Designing a minibinder against an SRPBCC family protein

The surface this binder covers is a sheet of strands carrying exposed hydrophobic side chains, bordered by lysines and arginines and flanked by a helix. It belongs to an SRPBCC family protein from Nocardioidaceae, and the sequence shown may be one domain of that protein. The binder has 69 residues arranged in three helices, with an aspartate-rich loop between the first two.

Target sequence: MNRTVIEASIEIDAPPNEVWDVVSDLKRMGEWSPQCRKMIILGREVKKGTRTLNINRAGKLHWPTTAKVTEFEPNKKLAFRIVENRTIWTYELEPTATGTKLTESRKAPNGVSRPSNFATERGMGGIDKFEASLERGIKKTLARIKSEVETD

Starting binder sequence: SRREALEEELLDIVYENGGTFARAAIEDRERYGDDDDDDDDAIMEKVRYLLKDDPEKGERFVELLRALQ

The two are predicted to dock like this:
Amino acid sequence: MNRTVIEASIEIDAPPNEVWDVVSDLKRMGEWSPQCRKMIILGREVKKGTRTLNINRAGKLHWPTTAKVTEFEPNKKLAFRIVENRTIWTYELEPTATGTKLTESRKAPNGVSRPSNFATERGMGGIDKFEASLERGIKKTLARIKSEVETD
Amino acid sequence: SRREALEEELLDIVYENGGTFARAAIEDRERYGDDDDDDDDAIMEKVRYLLKDDPEKGERFVELLRALQ
């Protein structure tokens, strides 16, 4: 199945401002995300329009990308777009009765797998495995953020 | 400022080599791999290798990354 949006959510036992302080500190993204080794902030601070240079990791491969912060609503929403592949990563915070629901999503406007004759002939297992791996990575990122916020 | 000039130079290199970096970003076999705990020097070598067709640019790119970290 081809999914243009892949997302997961986690409940964090902390108010939105405490979750925000961890999530919005983008230079620490490599502590949470299995796919991001480093996120270098270009400029003085993180805000809408801020650019970053990211060193990504997949197995033994490392490569740079750049990102631009496209949405920055304190305690509510952070989004950045990866310039080189046009994917959009979004972190949304919703207050709940017990804390904050944090949702991380990744949108691929062009699709990570444009349907191709080669992939179709080999079956859909490669696309399904990729999407499952990406979803596992999102869930791992969320769990690490939760652990940081809830640890004193 | 000096830092802003370095940042602009870094972005220029990425812009000039966007096709190379974009192809690396879409290699699907490596996207599923385990975390590697390569040290920074190993990571910088892997990044420099992506620019192997212009070695002076590759060396400068790594120098900029180290300066801006």
């Amino acid at each position: 199945m081809n999914r243009t949006v892949i997302e997961a959510s986690i409940e964090i036992d902390a108010p939105p401002n405490e979750v925000w302080d961890v999530v919005s500190d983008l230079k620490r993204m490599g502590e949470w995300s299995p796919q991001c080794r480093k996120m270098i902030i270009l400029g003085r601070e993180v805000k809408k329009g801020t650019r970053t240079l990211n060193i990504n990791r997949a197995g033994k491969l490392h490569w740079p990308t750049t990102a631009k912060v496209t949405e920055f609503e304190p305690n509510k929403k952070l989004a950045f777009r990866i310039v080189e592949n046009r994917t959009i990563w979004t972190y949304e915070l919703e207050p709940t009765a017990t804390g904050t629901k944090l949702t991380e999503s990744r949108k691929a406007p062009n699709g990570v797998s444009r349907p191709s004759n080669f992939a179709t002939e080999r079956g859909m297992g490669g696309i399904d495995k990729f999407e499952a791996s990406l979803e596992r990575g999102i869930k791992k990122t969320l769990a690490r953020i939760k652990s940081e916020v809830e640890t004193d | 400022s000096r830092r802003e000039a370095l940042e602009e130079e870094l972005l220029d290199i990425v812009y000039e080599n966007g096709g190379t970096f974009a192809r690396a970003a879409i290699e699907d076999r490596e996207r599923y791999g385990d975390d590697d705990d390569d040290d920074d020097d190993a990571i910088m070598e892997k990044v420099r290798y992506l620019l192997k067709d212009d070695p002076e640019k590759g060396e400068r790119f790594v120098e900029l990354l180290r300066a801006l970290q």

All structures and binding effects described here are computed predictions, and none has been measured. Each mutant carries substitutions in the binder and is built from, and compared with, the best design so far.

1. What does Tyr32→Phe do in the loop after helix 1? Result: Predicted binding is greatly improved, and the substitution is kept. Tyr32 rests against target Ser133, whereas phenylalanine, which lacks the hydroxyl, only grazes target Lys60. The binder shifts: its Phe21 and Ala22 replace Ala24 and Ala25 against target Trp63, and its Arg23 reaches target Ala119. The gain probably comes from this reseating of helix 1 more than from the new ring's own contact.

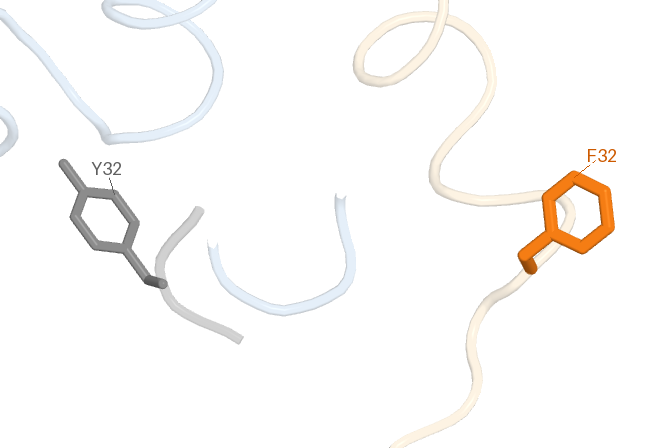
Tyr32→Phe, with the old binder laid onto the new pose and no target residue near enough to draw; close-ups show old side chains in gray, new ones in orange and target residues in blue. Here and below, any dashes link polar atoms that lie close in one sampled model; the text counts only contacts that most of the models share.

2. How do Glu7→Leu, Glu8→Trp and Phe32→Glu fare together? Result: The mutant is predicted to bind far more weakly and is dropped. In helix 1, Glu7 lies against target Leu42 and hydrogen-bonds to the backbone of target Gly43, while Glu8 forms a salt bridge with target Arg51. Hydrophobic replacements would be unlikely to preserve these polar links. However, the loop also loses Phe32, and the mutant cannot be placed reliably on the target, so the cause remains open.

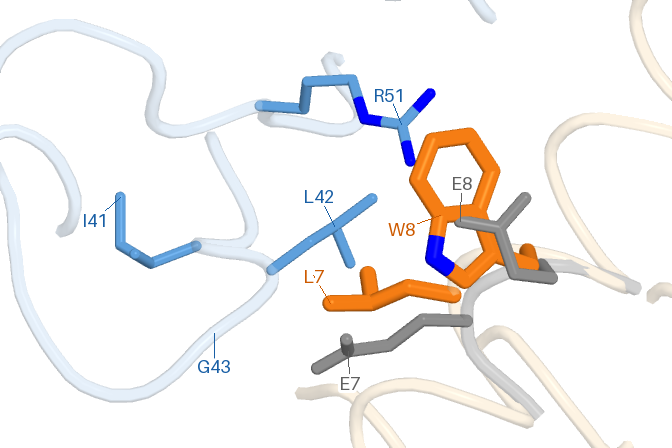
Glu7→Leu and Glu8→Trp, laid onto the earlier pose, with target Ile41, Leu42, Gly43 and Arg51.

3. What follows from Leu10→Lys, Tyr15→Leu and Asp35→Asn? Result: Predicted binding is sharply reduced, with no dependable model of the complex, and none is kept. In helix 1, Leu10 sits against target Leu53 and Tyr15 has no consistent partner, while the loop's Asp35 just brushes target Lys60. Putting a charge into the leucine pairing is a plausible cause, though it is not tested alone.

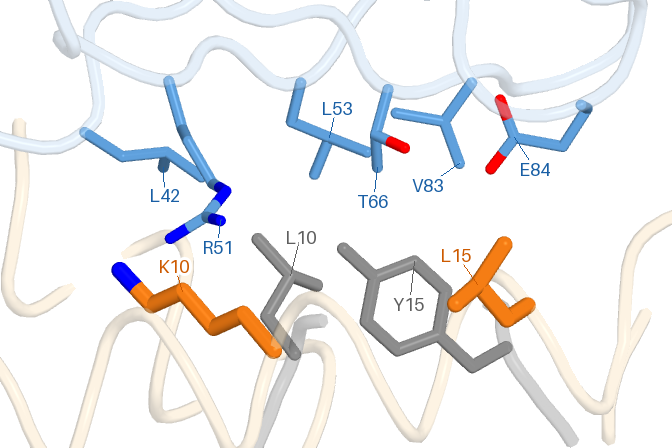
Tyr15→Leu and Leu10→Lys, with target Leu42, Arg51, Leu53, Thr66, Val83 and Glu84.

4. What is the effect of Val47→Gly in helix 2? Result: It is expected to reduce affinity greatly, so valine stays. Val47 makes only light contact with target Ile55, and the mutant has no convincing bound position. Glycine removes hydrophobic bulk and tends to destabilize helices, so the damage may lie in the binder's own fold.

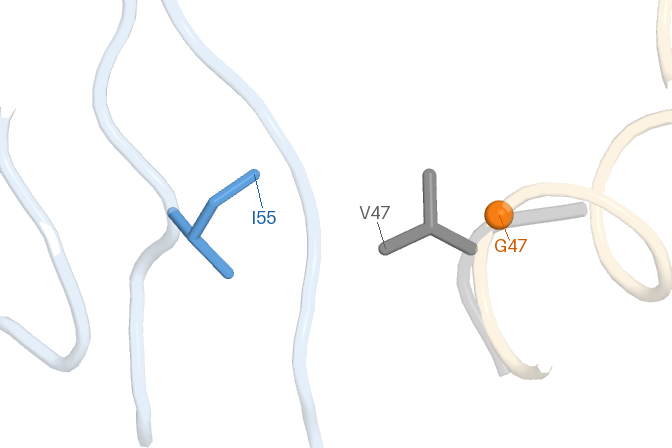
Val47→Gly, laid onto the earlier pose, with target Ile55.

5. How does the design respond to Glu7→Ser, Phe21→Trp and Leu68→Phe? Result: Predicted binding is much reduced, and the set is discarded. Serine may be too short to reach target Leu42 and Gly43 as Glu7 does. Larger rings may not fit where Phe21 meets target Trp63 and Pro64, or where Leu68 in helix 3 skims target Ile40. The mutant's placement is uncertain, and these possibilities cannot be separated.

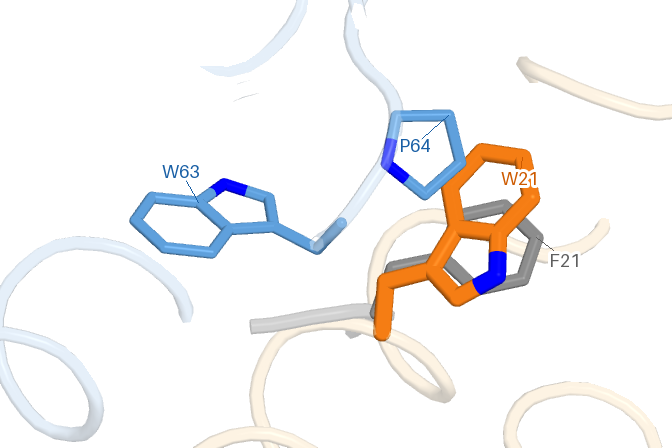
Phe21→Trp, laid onto the earlier pose, with target Trp63 and Pro64.

6. What happens with Ala22→Met, Gly33→Gln and Ile43→Tyr? Result: This mutant is predicted to bind far more weakly and is set aside. Beforehand, Ala22 contacts target Trp63, Gly33 grazes target Lys60, and Ile43 in helix 2 lies against target Arg37 and His62. All three positions gain bulk and the loop loses a flexible glycine, so crowding or strain is possible, but no trustworthy complex emerges to show it.

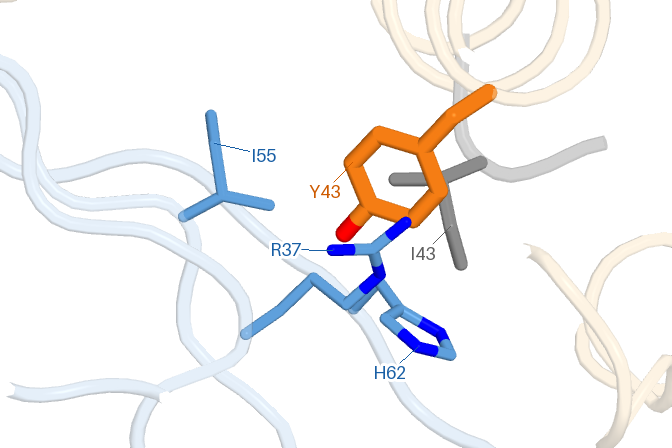
Ile43→Tyr, with target Arg37, Ile55 and His62.

7. What does Val47→Ile do in helix 2? Result: Predicted binding is reduced, and valine is retained. Isoleucine meets target Ile55 more fully, and binder Val14 gains target Pro64. Yet binder Phe21 and Ala22 lose target Trp63, and binder Arg23 loses target Ala119. The closer local fit seems to disturb the seating of helix 1.

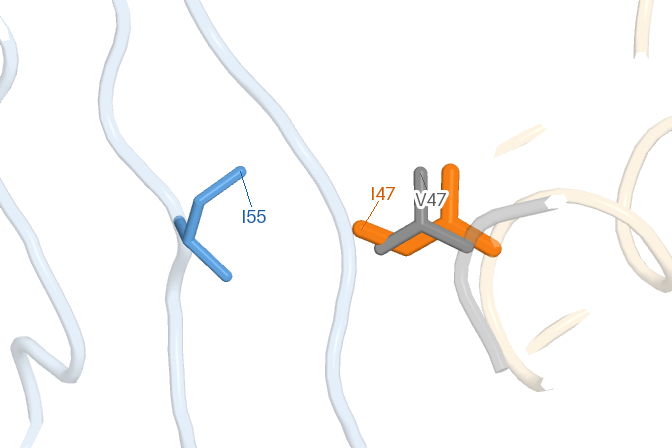
Val47→Ile, with target Ile55.

8. How does Phe21→Leu fare in helix 1? Result: A large drop in affinity is expected, so phenylalanine stays. Its ring lies against target Trp63 and Pro64, while the leucine mutant cannot be positioned with confidence. Flat aromatic faces pair well with tryptophan and proline, which suggests that hydrophobicity alone is not enough here.

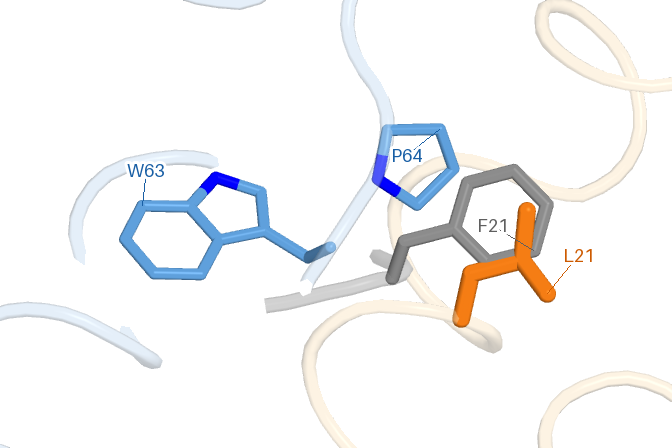
Phe21→Leu, with target Trp63 and Pro64.

9. What comes of Ala25→Ser, one helical turn further on? Result: Predicted binding is greatly reduced, and alanine remains. Ala25 lightly touches target Leu61, His62 and Trp63, and the mutant yields no reliable complex. A hydroxyl may be costly in this largely nonpolar spot, and serine favors helices less than alanine does.

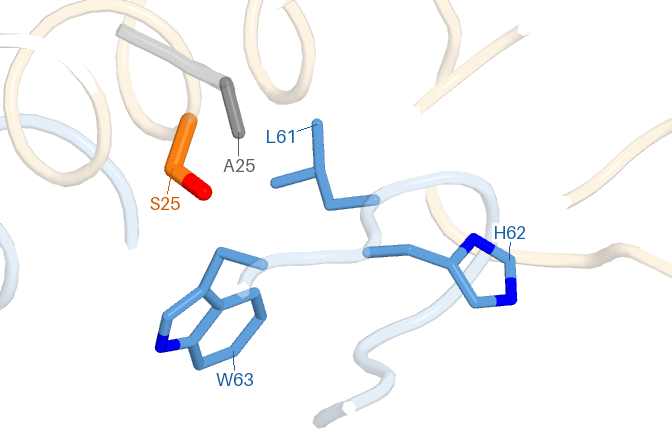
Ala25→Ser, with target Leu61, His62 and Trp63.

10. What does Ala22→Tyr do in helix 1? Result: The mutant is predicted to bind more weakly and is not kept. Tyrosine retains target Trp63, adds target Ala119 and Met124, and hydrogen-bonds to target Thr120. Elsewhere, binder Phe21 and Arg23 lose target Trp63 and Ala119 respectively, and binder Lys46 loses its hydrogen bond to the backbone of target Lys60. The large ring may win its contacts at the expense of others.

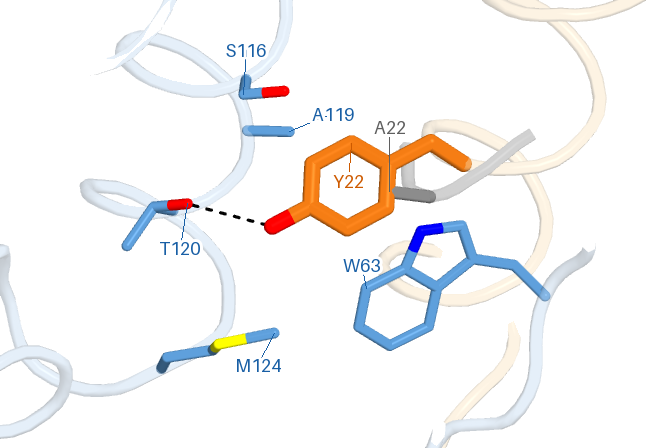
Ala22→Tyr, with target Trp63, Ser116, Ala119, Thr120 and Met124.

11. What is the effect of the charge reversal Asp38→Arg in the loop? Result: Predicted binding is essentially unchanged, and aspartate stays. The backbone hydrogen bond from Asp38 to target Arg37 gives way to a glancing contact, and binder Phe21 loses target Trp63. Binder Asp37 appears to compensate, gaining a backbone hydrogen bond and a salt bridge to target Arg37 and a hydrogen bond to target His62.

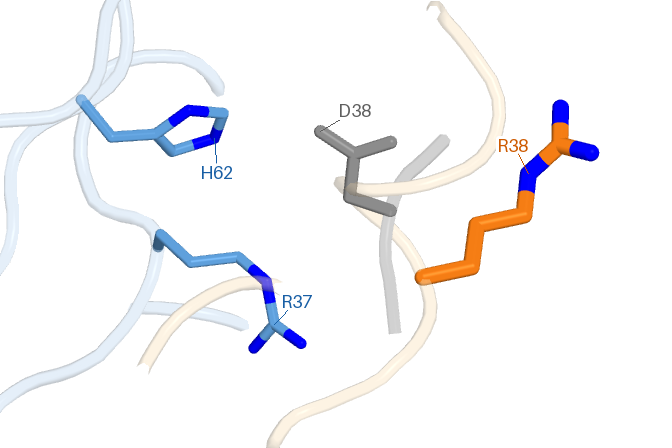
Asp38→Arg, with target Arg37 and His62.

12. How do Ile26→Phe, Arg29→Gln and Leu68→Met act together? Result: They are expected to reduce affinity greatly and are dropped. Ile26 nestles among target Leu61, Ala119, Thr120 and Gly123, and Arg29 brushes target Leu61, but neither replacement holds a steady contact. In the shifted pose, binder Met68 meets target Leu42 and binder Ala25 meets target Trp63, while binder Ala22, Arg23 and Gln69 lose their links to target Trp63, Ala119 and Lys38. A poor fit of Phe26 is a reasonable but unproven explanation.

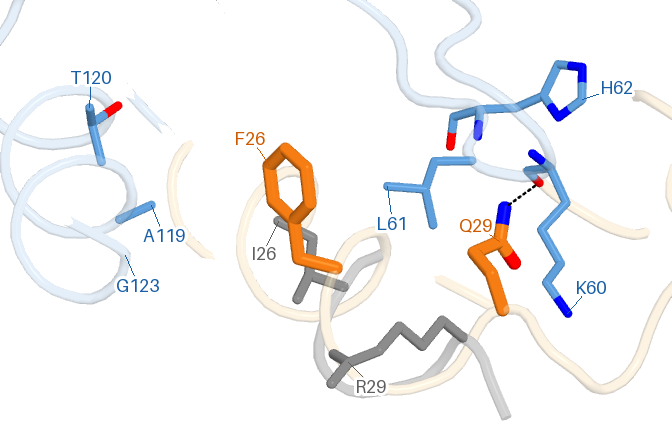
Ile26→Phe and Arg29→Gln, with target Lys60, Leu61, His62, Ala119, Thr120 and Gly123.

13. What does Ala22→Leu do in helix 1? Result: Predicted binding is improved, and this becomes the best design so far. Leucine keeps target Trp63 and extends to target Met124, both good hydrophobic partners. Binder Phe21 loses target Trp63, as it does in the Tyr22 mutant, but binder Arg23 and Lys46 keep their contacts. Leucine thus seems to fill the space with less disruption than tyrosine.

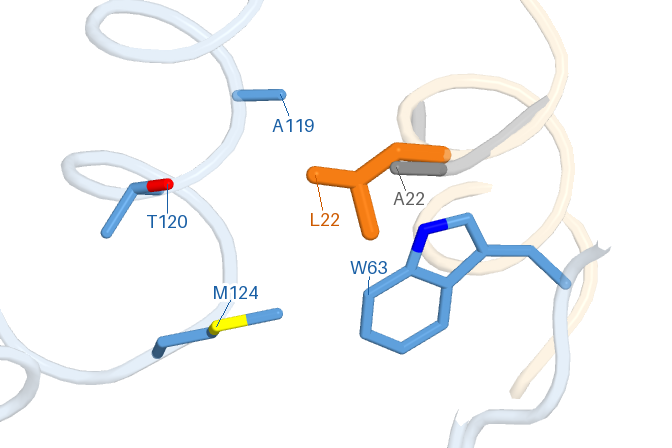
Ala22→Leu, with target Trp63, Ala119, Thr120 and Met124.

14. What follows from Glu30→Asp near the end of helix 1? Result: Predicted binding is about the same, and the substitution is not adopted. Glu30 has no consistent partner, and aspartate only skims target Lys60. Binder Asp37 gains a salt bridge with target Arg37, which apparently adds little.

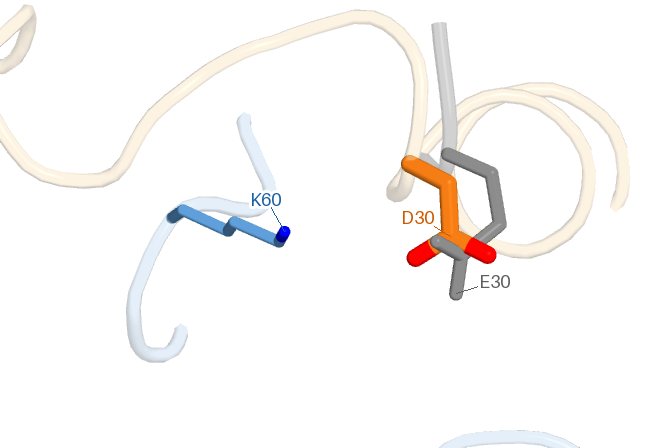
Glu30→Asp, with target Lys60.

15. How do Tyr15→Gln, Glu30→Asp and Val47→Leu fare together? Result: The mutant is predicted to bind more tightly, and all three are carried forward. None of the replaced residues has a steady target contact in the best design so far. Gln15 now hydrogen-bonds to target Thr66 and lies against it and Val83, Leu47 reaches target Ile55 and Trp63, and Asp30 grazes target Lys60. Binder Glu8 also gains a salt bridge with target Arg51, and binder Val14 gains target Leu53 and Pro64. Since Asp30 alone changes little, Gln15, Leu47 or both probably supply the benefit.

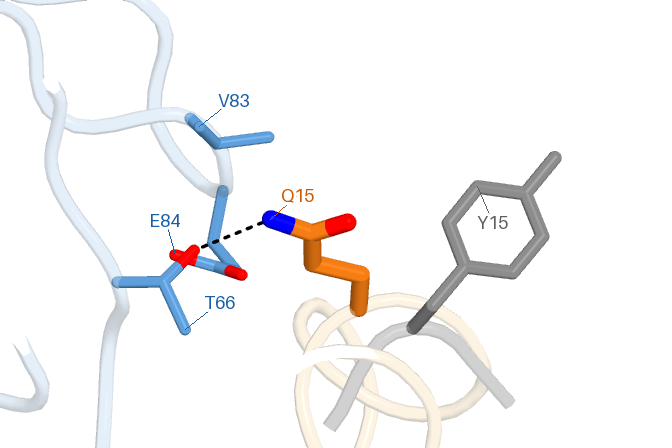
Tyr15→Gln, with target Thr66, Val83 and Glu84.

16. What is the effect of Lys46→Thr in helix 2? Result: Predicted binding is reduced, so lysine stays. Lys46 lies along target His62 and hydrogen-bonds to it and to the backbone of target Lys60. Threonine, apparently too short for this, only brushes target Lys60, Leu61 and His62. Binder Val14, Gln15 and Leu22 also lose packing against target Leu53, Thr66 and Met124 respectively.

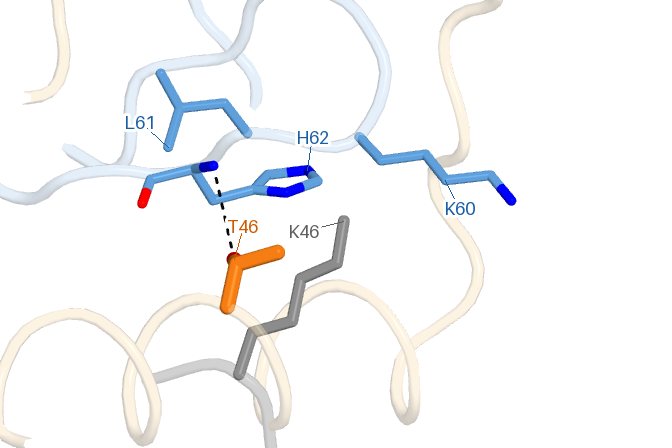
Lys46→Thr, with target Lys60, Leu61 and His62.

The best design overall is mutant 15, which combines Tyr15→Gln, Ala22→Leu, Glu30→Asp, Tyr32→Phe and Val47→Leu. It is predicted to bind far more tightly than the starting design, and its interface is modelled with confidence.

Final binder sequence: SRREALEEELLDIVQENGGTFLRAAIEDRDRFGDDDDDDDDAIMEKLRYLLKDDPEKGERFVELLRALQ

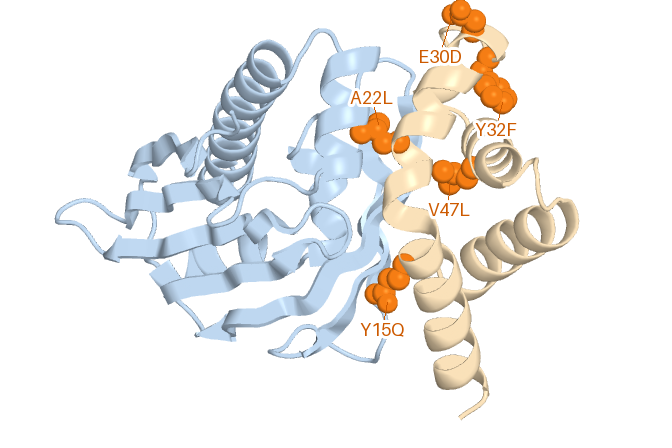
The whole final complex, with the target in pale blue, the binder in pale orange and side chains that differ from the start as orange spheres.

What does this target want from a binder? The predictions favor a hydrophobic center with carefully sized side chains. In helix 1, that means aromatic Phe21 on target Pro64, Leu22 against target Trp63 and Met124, a small nonpolar Ala25, and Ile26 between target Leu61 and the target helix. Binder Leu10, Leu11, Val14, Leu47, Leu50, Phe61 and Leu65 extend this cover across the sheet. Phenylalanine is preferred to tyrosine at binder position 32, apparently for its effect on the pose.

Around that center, the predictions favor polar side chains with enough reach: binder Lys46 for target Lys60 and His62, and possibly binder Gln15 for target Thr66. Acidic binder residues Glu8, Asp34, Asp37 and Asp40 pair with target Arg51, Lys60, Arg57 and Arg37 respectively. In the binder, the predictions argue against leucine at 21, tyrosine at 22, serine at 25, threonine at 46, and glycine or isoleucine at 47. Extra bulk is favored only where it leaves the rest of the interface largely in place.